# Nanobody replacements against the flagellar chaperone FliS

The starting design is a 121-residue nanobody that sits on a helical surface of FliS, a flagellar secretion chaperone from Bacillales, with all three CDR loops in contact. All structures and binding effects here, however plausible, are computed predictions and have not been measured.

Target sequence: MINSPYQKYQQSSVQTATSSQLVIMLYEGAIRFTKAGIEGIKKRNYEMANNNLKKAQAIIHELIASLNHNYEISKNLVVIYEYMLHLLIQSNVKKDEALANEVLEHLSELREAWKQAAKQSVGQLQTGAGSF

Starting binder: EVQLVESGGGTVQPGGSLRLSCEVSGTIYRIGIVGWDRQAPGKQRELVATIRSTGLITYADSVKGRFAISRDKDKNTVYLEMNNLKPEDTAVYYCDVRDLKPRTLRTKESWGQGTQVTVSS

The predicted pose of the binder on its target:
Amino acid sequence: MINSPYQKYQQSSVQTATSSQLVIMLYEGAIRFTKAGIEGIKKRNYEMANNNLKKAQAIIHELIASLNHNYEISKNLVVIYEYMLHLLIQSNVKKDEALANEVLEHLSELREAWKQAAKQSVGQLQTGAGSF
Amino acid sequence: EVQLVESGGGTVQPGGSLRLSCEVSGTIYRIGIVGWDRQAPGKQRELVATIRSTGLITYADSVKGRFAISRDKDKNTVYLEMNNLKPEDTAVYYCDVRDLKPRTLRTKESWGQGTQVTVSS
Repeated sequence: MINSPYQKYQQSSVQTATSSQLVIMLYEGAIRFTKAGIEGIKKRNYEMANNNLKKAQAIIHELIASLNHNYEISKNLVVIYEYMLHLLIQSNVKKDEALANEVLEHLSELREAWKQAAKQSVGQLQTGAGSF
Repeated sequence: EVQLVESGGGTVQPGGSLRLSCEVSGTIYRIGIVGWDRQAPGKQRELVATIRSTGLITYADSVKGRFAISRDKDKNTVYLEMNNLKPEDTAVYYCDVRDLKPRTLRTKESWGQGTQVTVSS
């Protein structure tokens, strides 16, 4: 039955997600996979490291593919995303958790930037009607 | 604070070669684009060549095959080798750093004072 609470929740989340919410969800997924990849490196479980760091890369590829190149910010995001891909690849090849930890820093900063942009858009709508 | 010092400009005859250097002082950028721009008298500043932190290189069509950008990470220096120089290459050449900050999604651009390249017979 397609009316299960689990299926309805998944459909509702997809249908109500804004562009900013979808991007934030992708950042959160990339953070989770990068953390799991780092844990794989620390434990010398290189299958775990490889699988999770590749999943993080796949999310970054999806972020690049979803960019709307009509916006100037997309030029900056492409450069940031490609740099993070470079670090994830190097981290996995070298089994170097420091490179993956740098990606976590950048993902966290991107997530916060998107959250602040979303708040400013809502705040501007609420305050944009009046000049006193 | 990033400071940039260009050097290696001068006067050469058509067909000649020059090597420009850009020494970057301060913290090594992590996410960004380093490159060379030029501005000829009476013209708009134009991009010549870029190199990203990943090593990806881009050239303007007007210089492809004649110019080569490279980076020495140990010396924190970016080079522009200019070959087969033409009078149209006469300009002030600027080293440019665009530092991208994920927290703000904005570019902070810094550039130097420039170095004159003159190609004349």

Numbering is sequential along each chain and follows no antibody scheme. The binder's CDR1 rests Ile31 and Ile33 on a patch around FliS Val79, Ile80 and Tyr83, and pairs Arg30 with FliS Glu102 and Glu105. CDR2 pairs Arg52 with FliS Glu82 and lays Ser53 and Thr54 against FliS Tyr83. CDR3 contributes Leu100, Pro102, Arg103, Leu105 and Thr107. Each mutant is made from, and compared with, the baseline, meaning the best design so far.

Mutant 1. Bearing R103M+T104F, the binder is predicted to bind FliS much less strongly. In the baseline, its Arg103 lies against FliS Glu109 and Glu112, and its Thr104 grazes FliS Ala113. The mutant has no reliable pose. Two hydrophobic side chains may suit this acidic stretch poorly, but their effects cannot be separated.

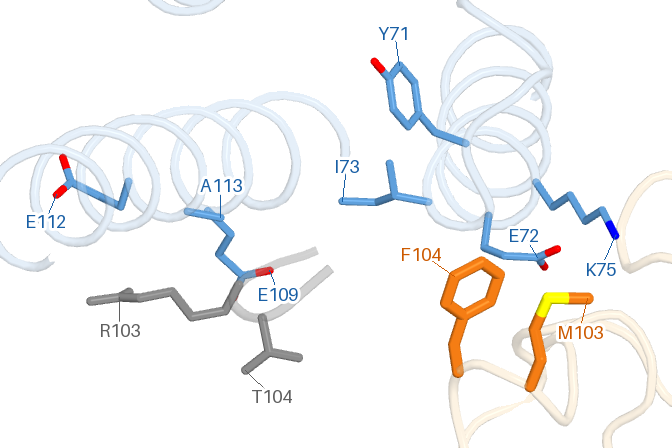
R103M+T104F overlaid on the baseline pose near FliS Glu109, Glu112 and Ala113, with old side chains gray, new ones orange and target residues blue. Only one of the repeated predictions is pictured each time, with dashes for its possible hydrogen bonds; the text follows the consensus of the predictions, so the two can differ.

Mutant 2. For P102Q, the computed effect on binding is strongly unfavorable. The binder's Pro102 nestles among FliS Ile80, His106 and Leu110, whereas the glutamine version cannot be placed with confidence. A long polar side chain probably fits this largely nonpolar pocket badly.

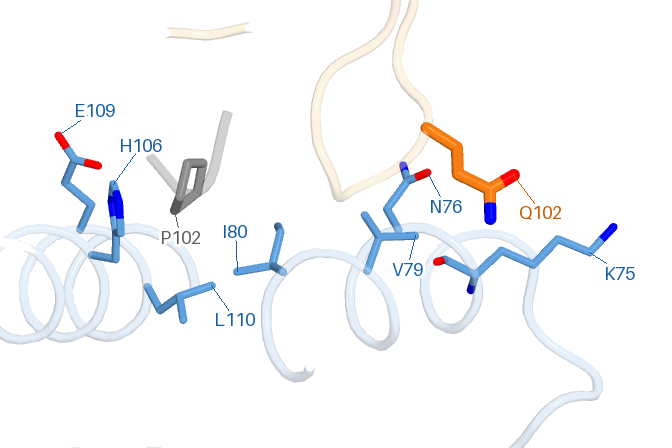
P102Q overlaid on the baseline pose beside FliS Ile80, His106 and Leu110.

Mutant 3. Checked in silico, R52D looks like a large downgrade. The binder's Arg52 forms a salt bridge with FliS Glu82, and no dependable pose emerges with aspartate. Reversing the charge likely turns attraction into repulsion.

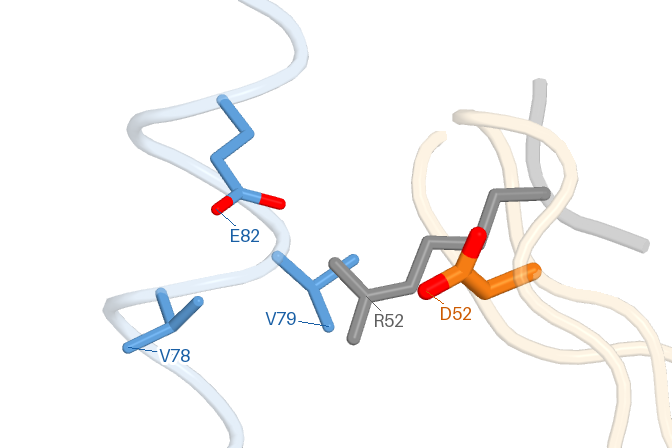
R52D beside FliS Val78, Val79 and Glu82.

Mutant 4. With G32Q in place, the binder is predicted to outbind the baseline. Neither glycine nor glutamine at this CDR1 position touches FliS consistently, so contacts do not explain the gain. Replacing a flexible glycine might steady the loop between the binder's Ile31 and Ile33. G32Q is carried forward.

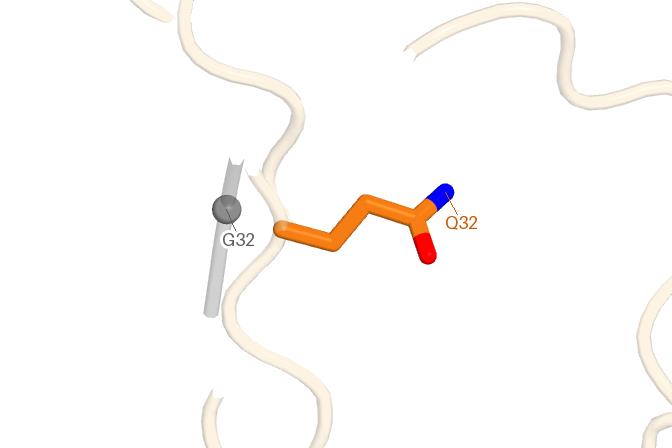
G32Q, with no FliS residue close enough to be drawn.

Mutant 5. Bearing S53L+P102H, the binder is expected to bind far more weakly. In the baseline, its Ser53 leans on FliS Tyr83 and its Pro102 occupies the pocket by FliS Ile80. The mutant's placement is uncertain. Histidine may repeat the problem of a bulky polar residue at 102, though the leucine could also contribute.

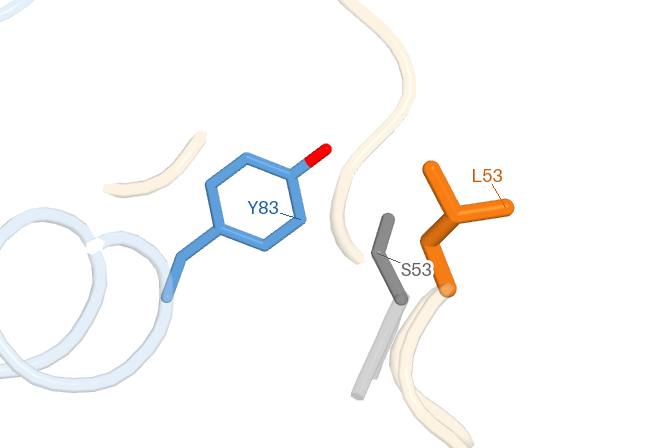
S53L overlaid on the baseline pose beside FliS Tyr83.

Mutant 6. For T54A+L105H, the predicted effect is strongly unfavorable. The binder's Ala54 keeps threonine's contacts with FliS Tyr83 and His86. Its Leu105 touches FliS Ile73, Ala113 and Leu125; His105 keeps the first two, trades the third for Leu77 and Trp114, and makes a backbone hydrogen bond to FliS Asn76. Burying a polar ring among hydrophobic residues may cost more than those contacts return, although the alanine is not tested alone.

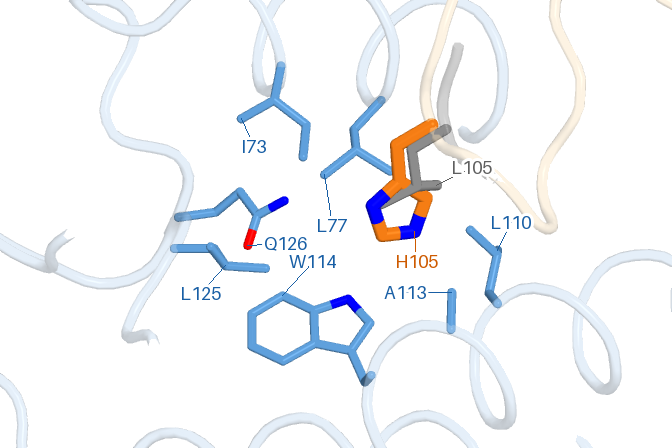
L105H among FliS Ile73, Leu77, Ala113, Trp114 and Leu125.

Mutant 7. In silico, L56Y+L105D looks like a major downgrade. The binder's Leu56 has no lasting contact to lose, while its Leu105 sits in the hydrophobic site by FliS Ile73 and Ala113. The mutant yields no trustworthy pose. A charge in that site is the likelier cause, but the tyrosine cannot be ruled out.

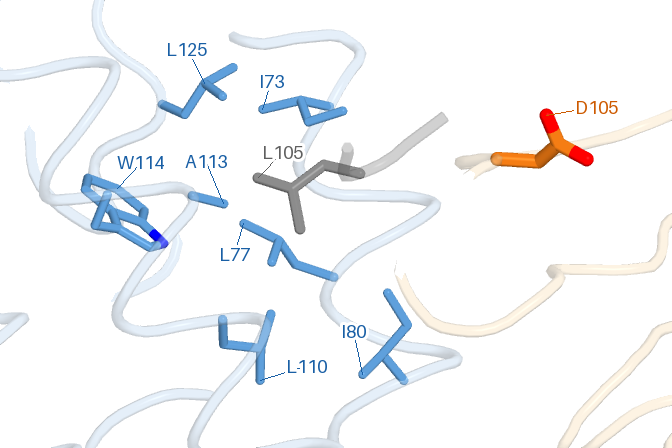
L105D overlaid on the baseline pose near FliS Ile73, Ala113 and Leu125.

Mutant 8. With T54Y in place, the modelled binder underperforms the baseline. Tyrosine meets the same FliS residues as threonine, Tyr83 and His86, while the binder's Ser53 loses its contact with Tyr83. The larger ring may nudge its neighbor away without finding a new partner.

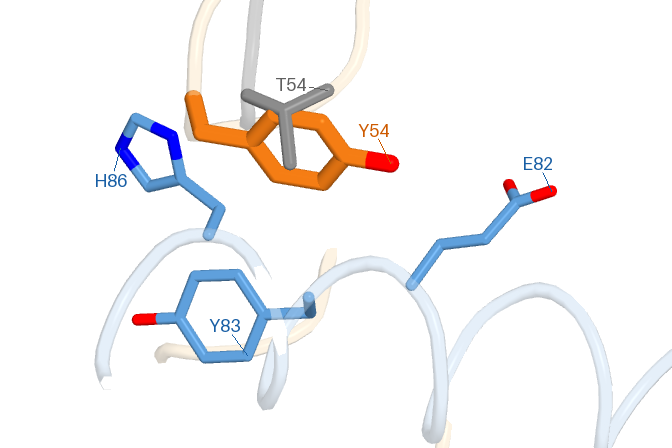
T54Y beside FliS Glu82, Tyr83 and His86.

Mutant 9. Bearing L100Y+P102V, the binder is predicted to bind more strongly. Its Tyr100 keeps leucine's contacts with FliS Asn76 and Val79 but drops Ile80. Its Val102 retains proline's pocket and also reaches FliS Glu109, which the binder's Arg103 no longer rests against. A compact nonpolar side chain plausibly suits that pocket, though either replacement could drive the gain. Both enter the baseline.

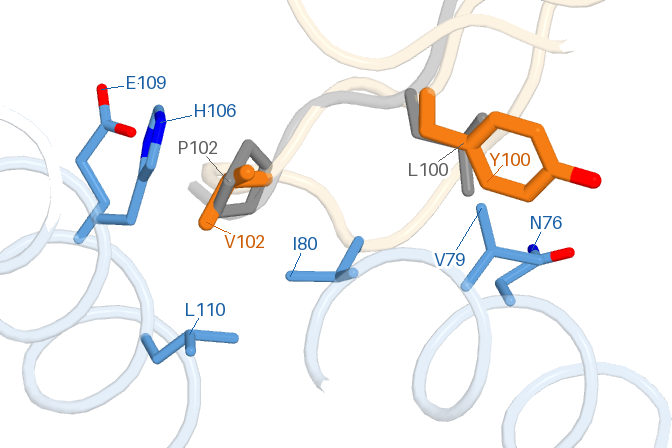
L100Y+P102V near FliS Asn76, Val79, Ile80, His106, Glu109 and Leu110.

Mutant 10. For T107D, the computed effect is heavily unfavorable. The binder's Thr107 only brushes FliS Asn76, whereas aspartate hydrogen-bonds to it. However, the pose shifts and the binder's Arg30 loses its salt bridge with FliS Glu105. Added negative charge near a glutamate-rich surface may outweigh the new bond.

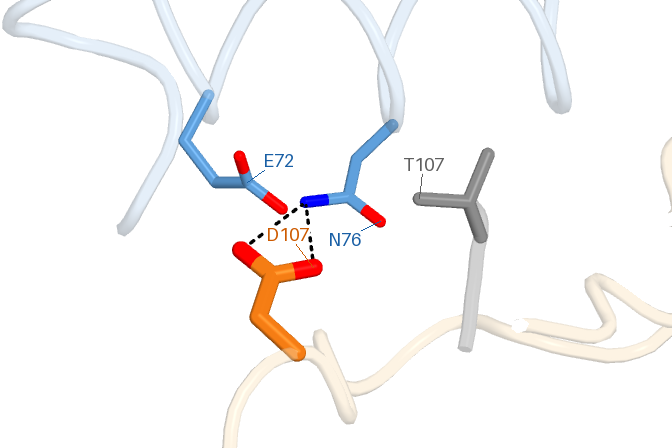
T107D near FliS Glu72 and Asn76, with the old binder overlaid on the new pose.

Mutant 11. Checked computationally, R30N+T54L looks like a steep downgrade. The binder's Asn30 still touches FliS Glu102, but a hydrogen bond to it replaces arginine's salt bridges with Glu102 and Glu105. Its Leu54 adds FliS Leu87 to threonine's partners, and its Val102 and Leu105 pick up FliS Tyr6. Losing positive charge may override these additions, though the leucine could share the blame.

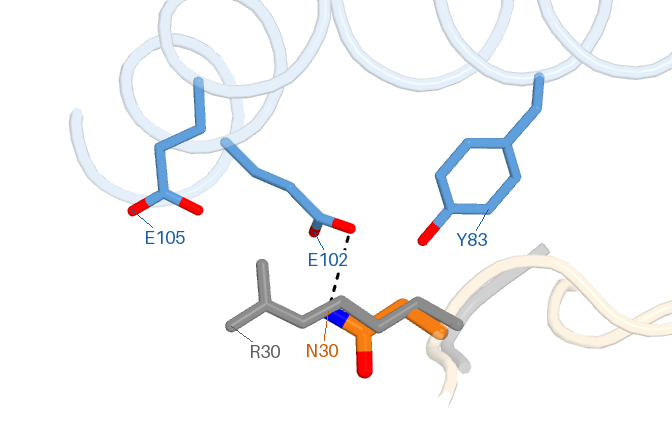
R30N near FliS Tyr83, Glu102 and Glu105.

Mutant 12. With R30K+R103S in place, the binder is predicted to roughly match the baseline. Its Lys30 lies against FliS Tyr83 and Glu102 without arginine's salt bridges. Its Ser103, like the arginine it replaces, only skims FliS Glu109 and Ala113. Read alongside R30N, this suggests that charge at 30 may matter more than specific bridges. The baseline stays.

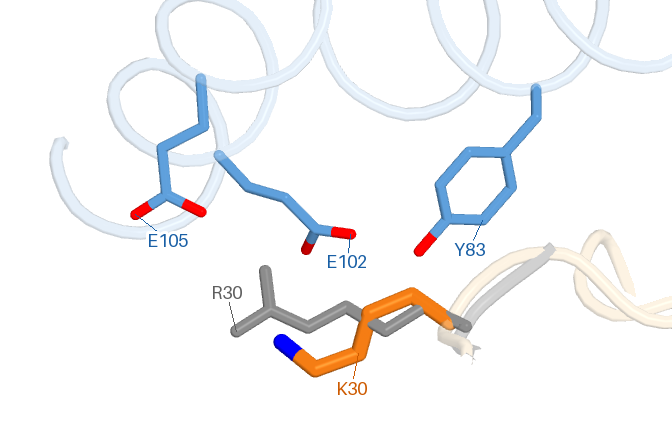
R30K near FliS Tyr83, Glu102 and Glu105.

Mutant 13. Bearing L56R+T107K, the binder is expected to bind more strongly. Where its Leu56 has no steady partner, Arg56 forms a salt bridge with FliS Glu82. Its Lys107, like threonine, makes only glancing contact with FliS Asn76. The bridge is the visible gain, but both added charges may complement the acidic surface. Both replacements are kept.

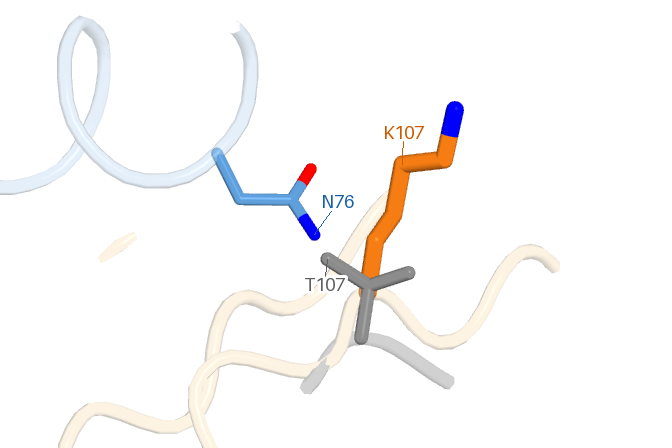
T107K beside FliS Asn76.

Mutant 14. For V102I, the predicted effect is unfavorable. In the current baseline, the binder's Val102 contacts FliS Ile80, His106, Glu109 and Leu110 and makes a backbone hydrogen bond to FliS Tyr6. Isoleucine keeps all of these, so contacts do not explain the loss. Its extra carbon may crowd the pocket.

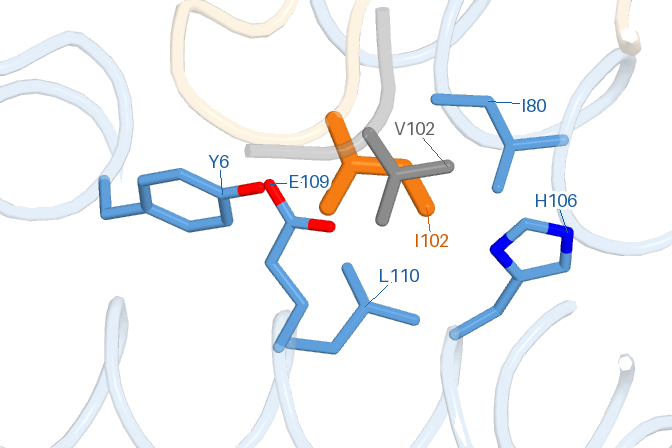
V102I among FliS Tyr6, Ile80, His106, Glu109 and Leu110.

Mutant 15. In silico, R56Y+Y100S looks like a large downgrade. It removes both the binder arginine that pairs with FliS Glu82 and the ring that covers FliS Asn76 and Val79, and no convincing pose is found. Tyrosine cannot supply the charge and serine offers little packing surface, so either could be responsible.

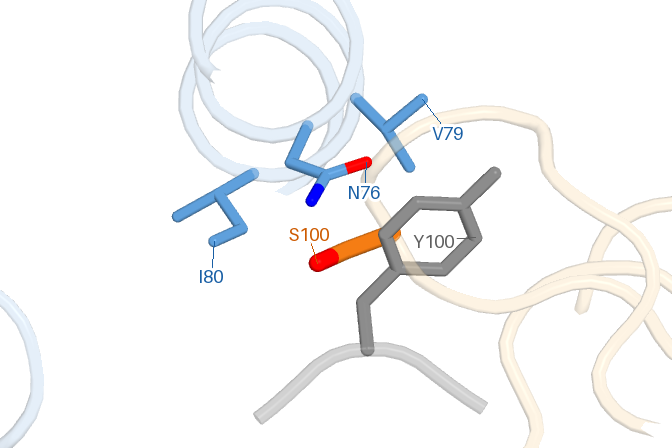
Y100S overlaid on the baseline pose beside FliS Asn76, Val79 and Ile80.

Mutant 16. With Q32N+T54Y in place, the modelled binder about matches the baseline. Its Asn32, like glutamine, has no steady contact. Its Tyr54 keeps FliS Tyr83 and His86, Ser53 again loses Tyr83, and the binder's Ile31 gains FliS His106. That contact, the asparagine or the changed baseline may offset the earlier cost of T54Y. Neither replacement is kept.

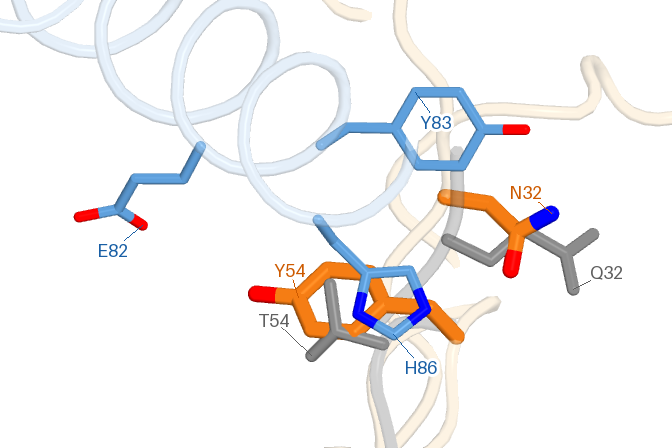
Q32N+T54Y with FliS Glu82, Tyr83 and His86.

Mutant 17. Bearing I31W+I33P, the binder is predicted to bind far less strongly. In the baseline, its Ile31 rests on FliS Ile80 and Tyr83, and its Ile33 on FliS Val79. The mutant cannot be positioned reliably. Tryptophan may be too bulky, proline may distort the backbone, or both.

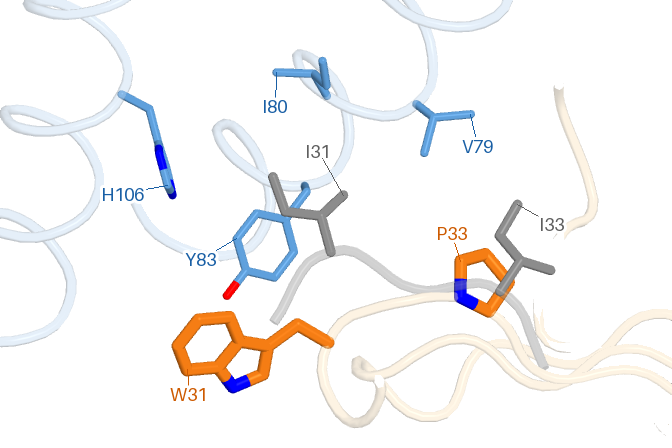
I31W+I33P overlaid on the baseline pose near FliS Val79, Ile80, Tyr83 and His106.

The best design overall is mutant 13, which carries G32Q+L56R+L100Y+P102V+T107K. It has a confidently modelled interface and is predicted to bind far better than the starting design.

Final binder: EVQLVESGGGTVQPGGSLRLSCEVSGTIYRIQIVGWDRQAPGKQRELVATIRSTGRITYADSVKGRFAISRDKDKNTVYLEMNNLKPEDTAVYYCDVRDYKVRTLRKKESWGQGTQVTVSS

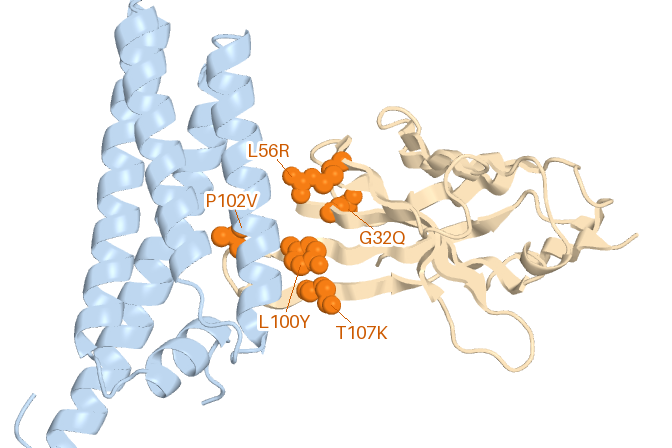
The whole final complex, with FliS pale blue, the binder pale orange and side chains that differ from the start as orange spheres.

Against this FliS surface, the predictions favor nonpolar packing flanked by positive charge. Binder positions 31 and 33 carry isoleucines over the patch formed by FliS Val79, Ile80 and Tyr83, with a sizable side chain such as tyrosine at 100. Position 102 does best with something compact and nonpolar, and even isoleucine is worse than valine. Leucine is favored at 105, where it finally contacts FliS Pro5, Tyr6, Ile73, Asn76 and Leu77.

Around that core, the predictions favor binder arginines at 52 and 56 facing FliS Glu82, arginine or lysine at 30 near FliS Glu102, and glutamine over glycine at 32. Lys107 accompanies a gain, while position 103 tolerates serine in the one pairing tried. The replacements to avoid are acidic residues at 52 and 107 and polar or charged ones at 102 and 105, and extra bulk at 54 brings no predicted benefit. Several of these preferences rest on paired replacements and remain tentative.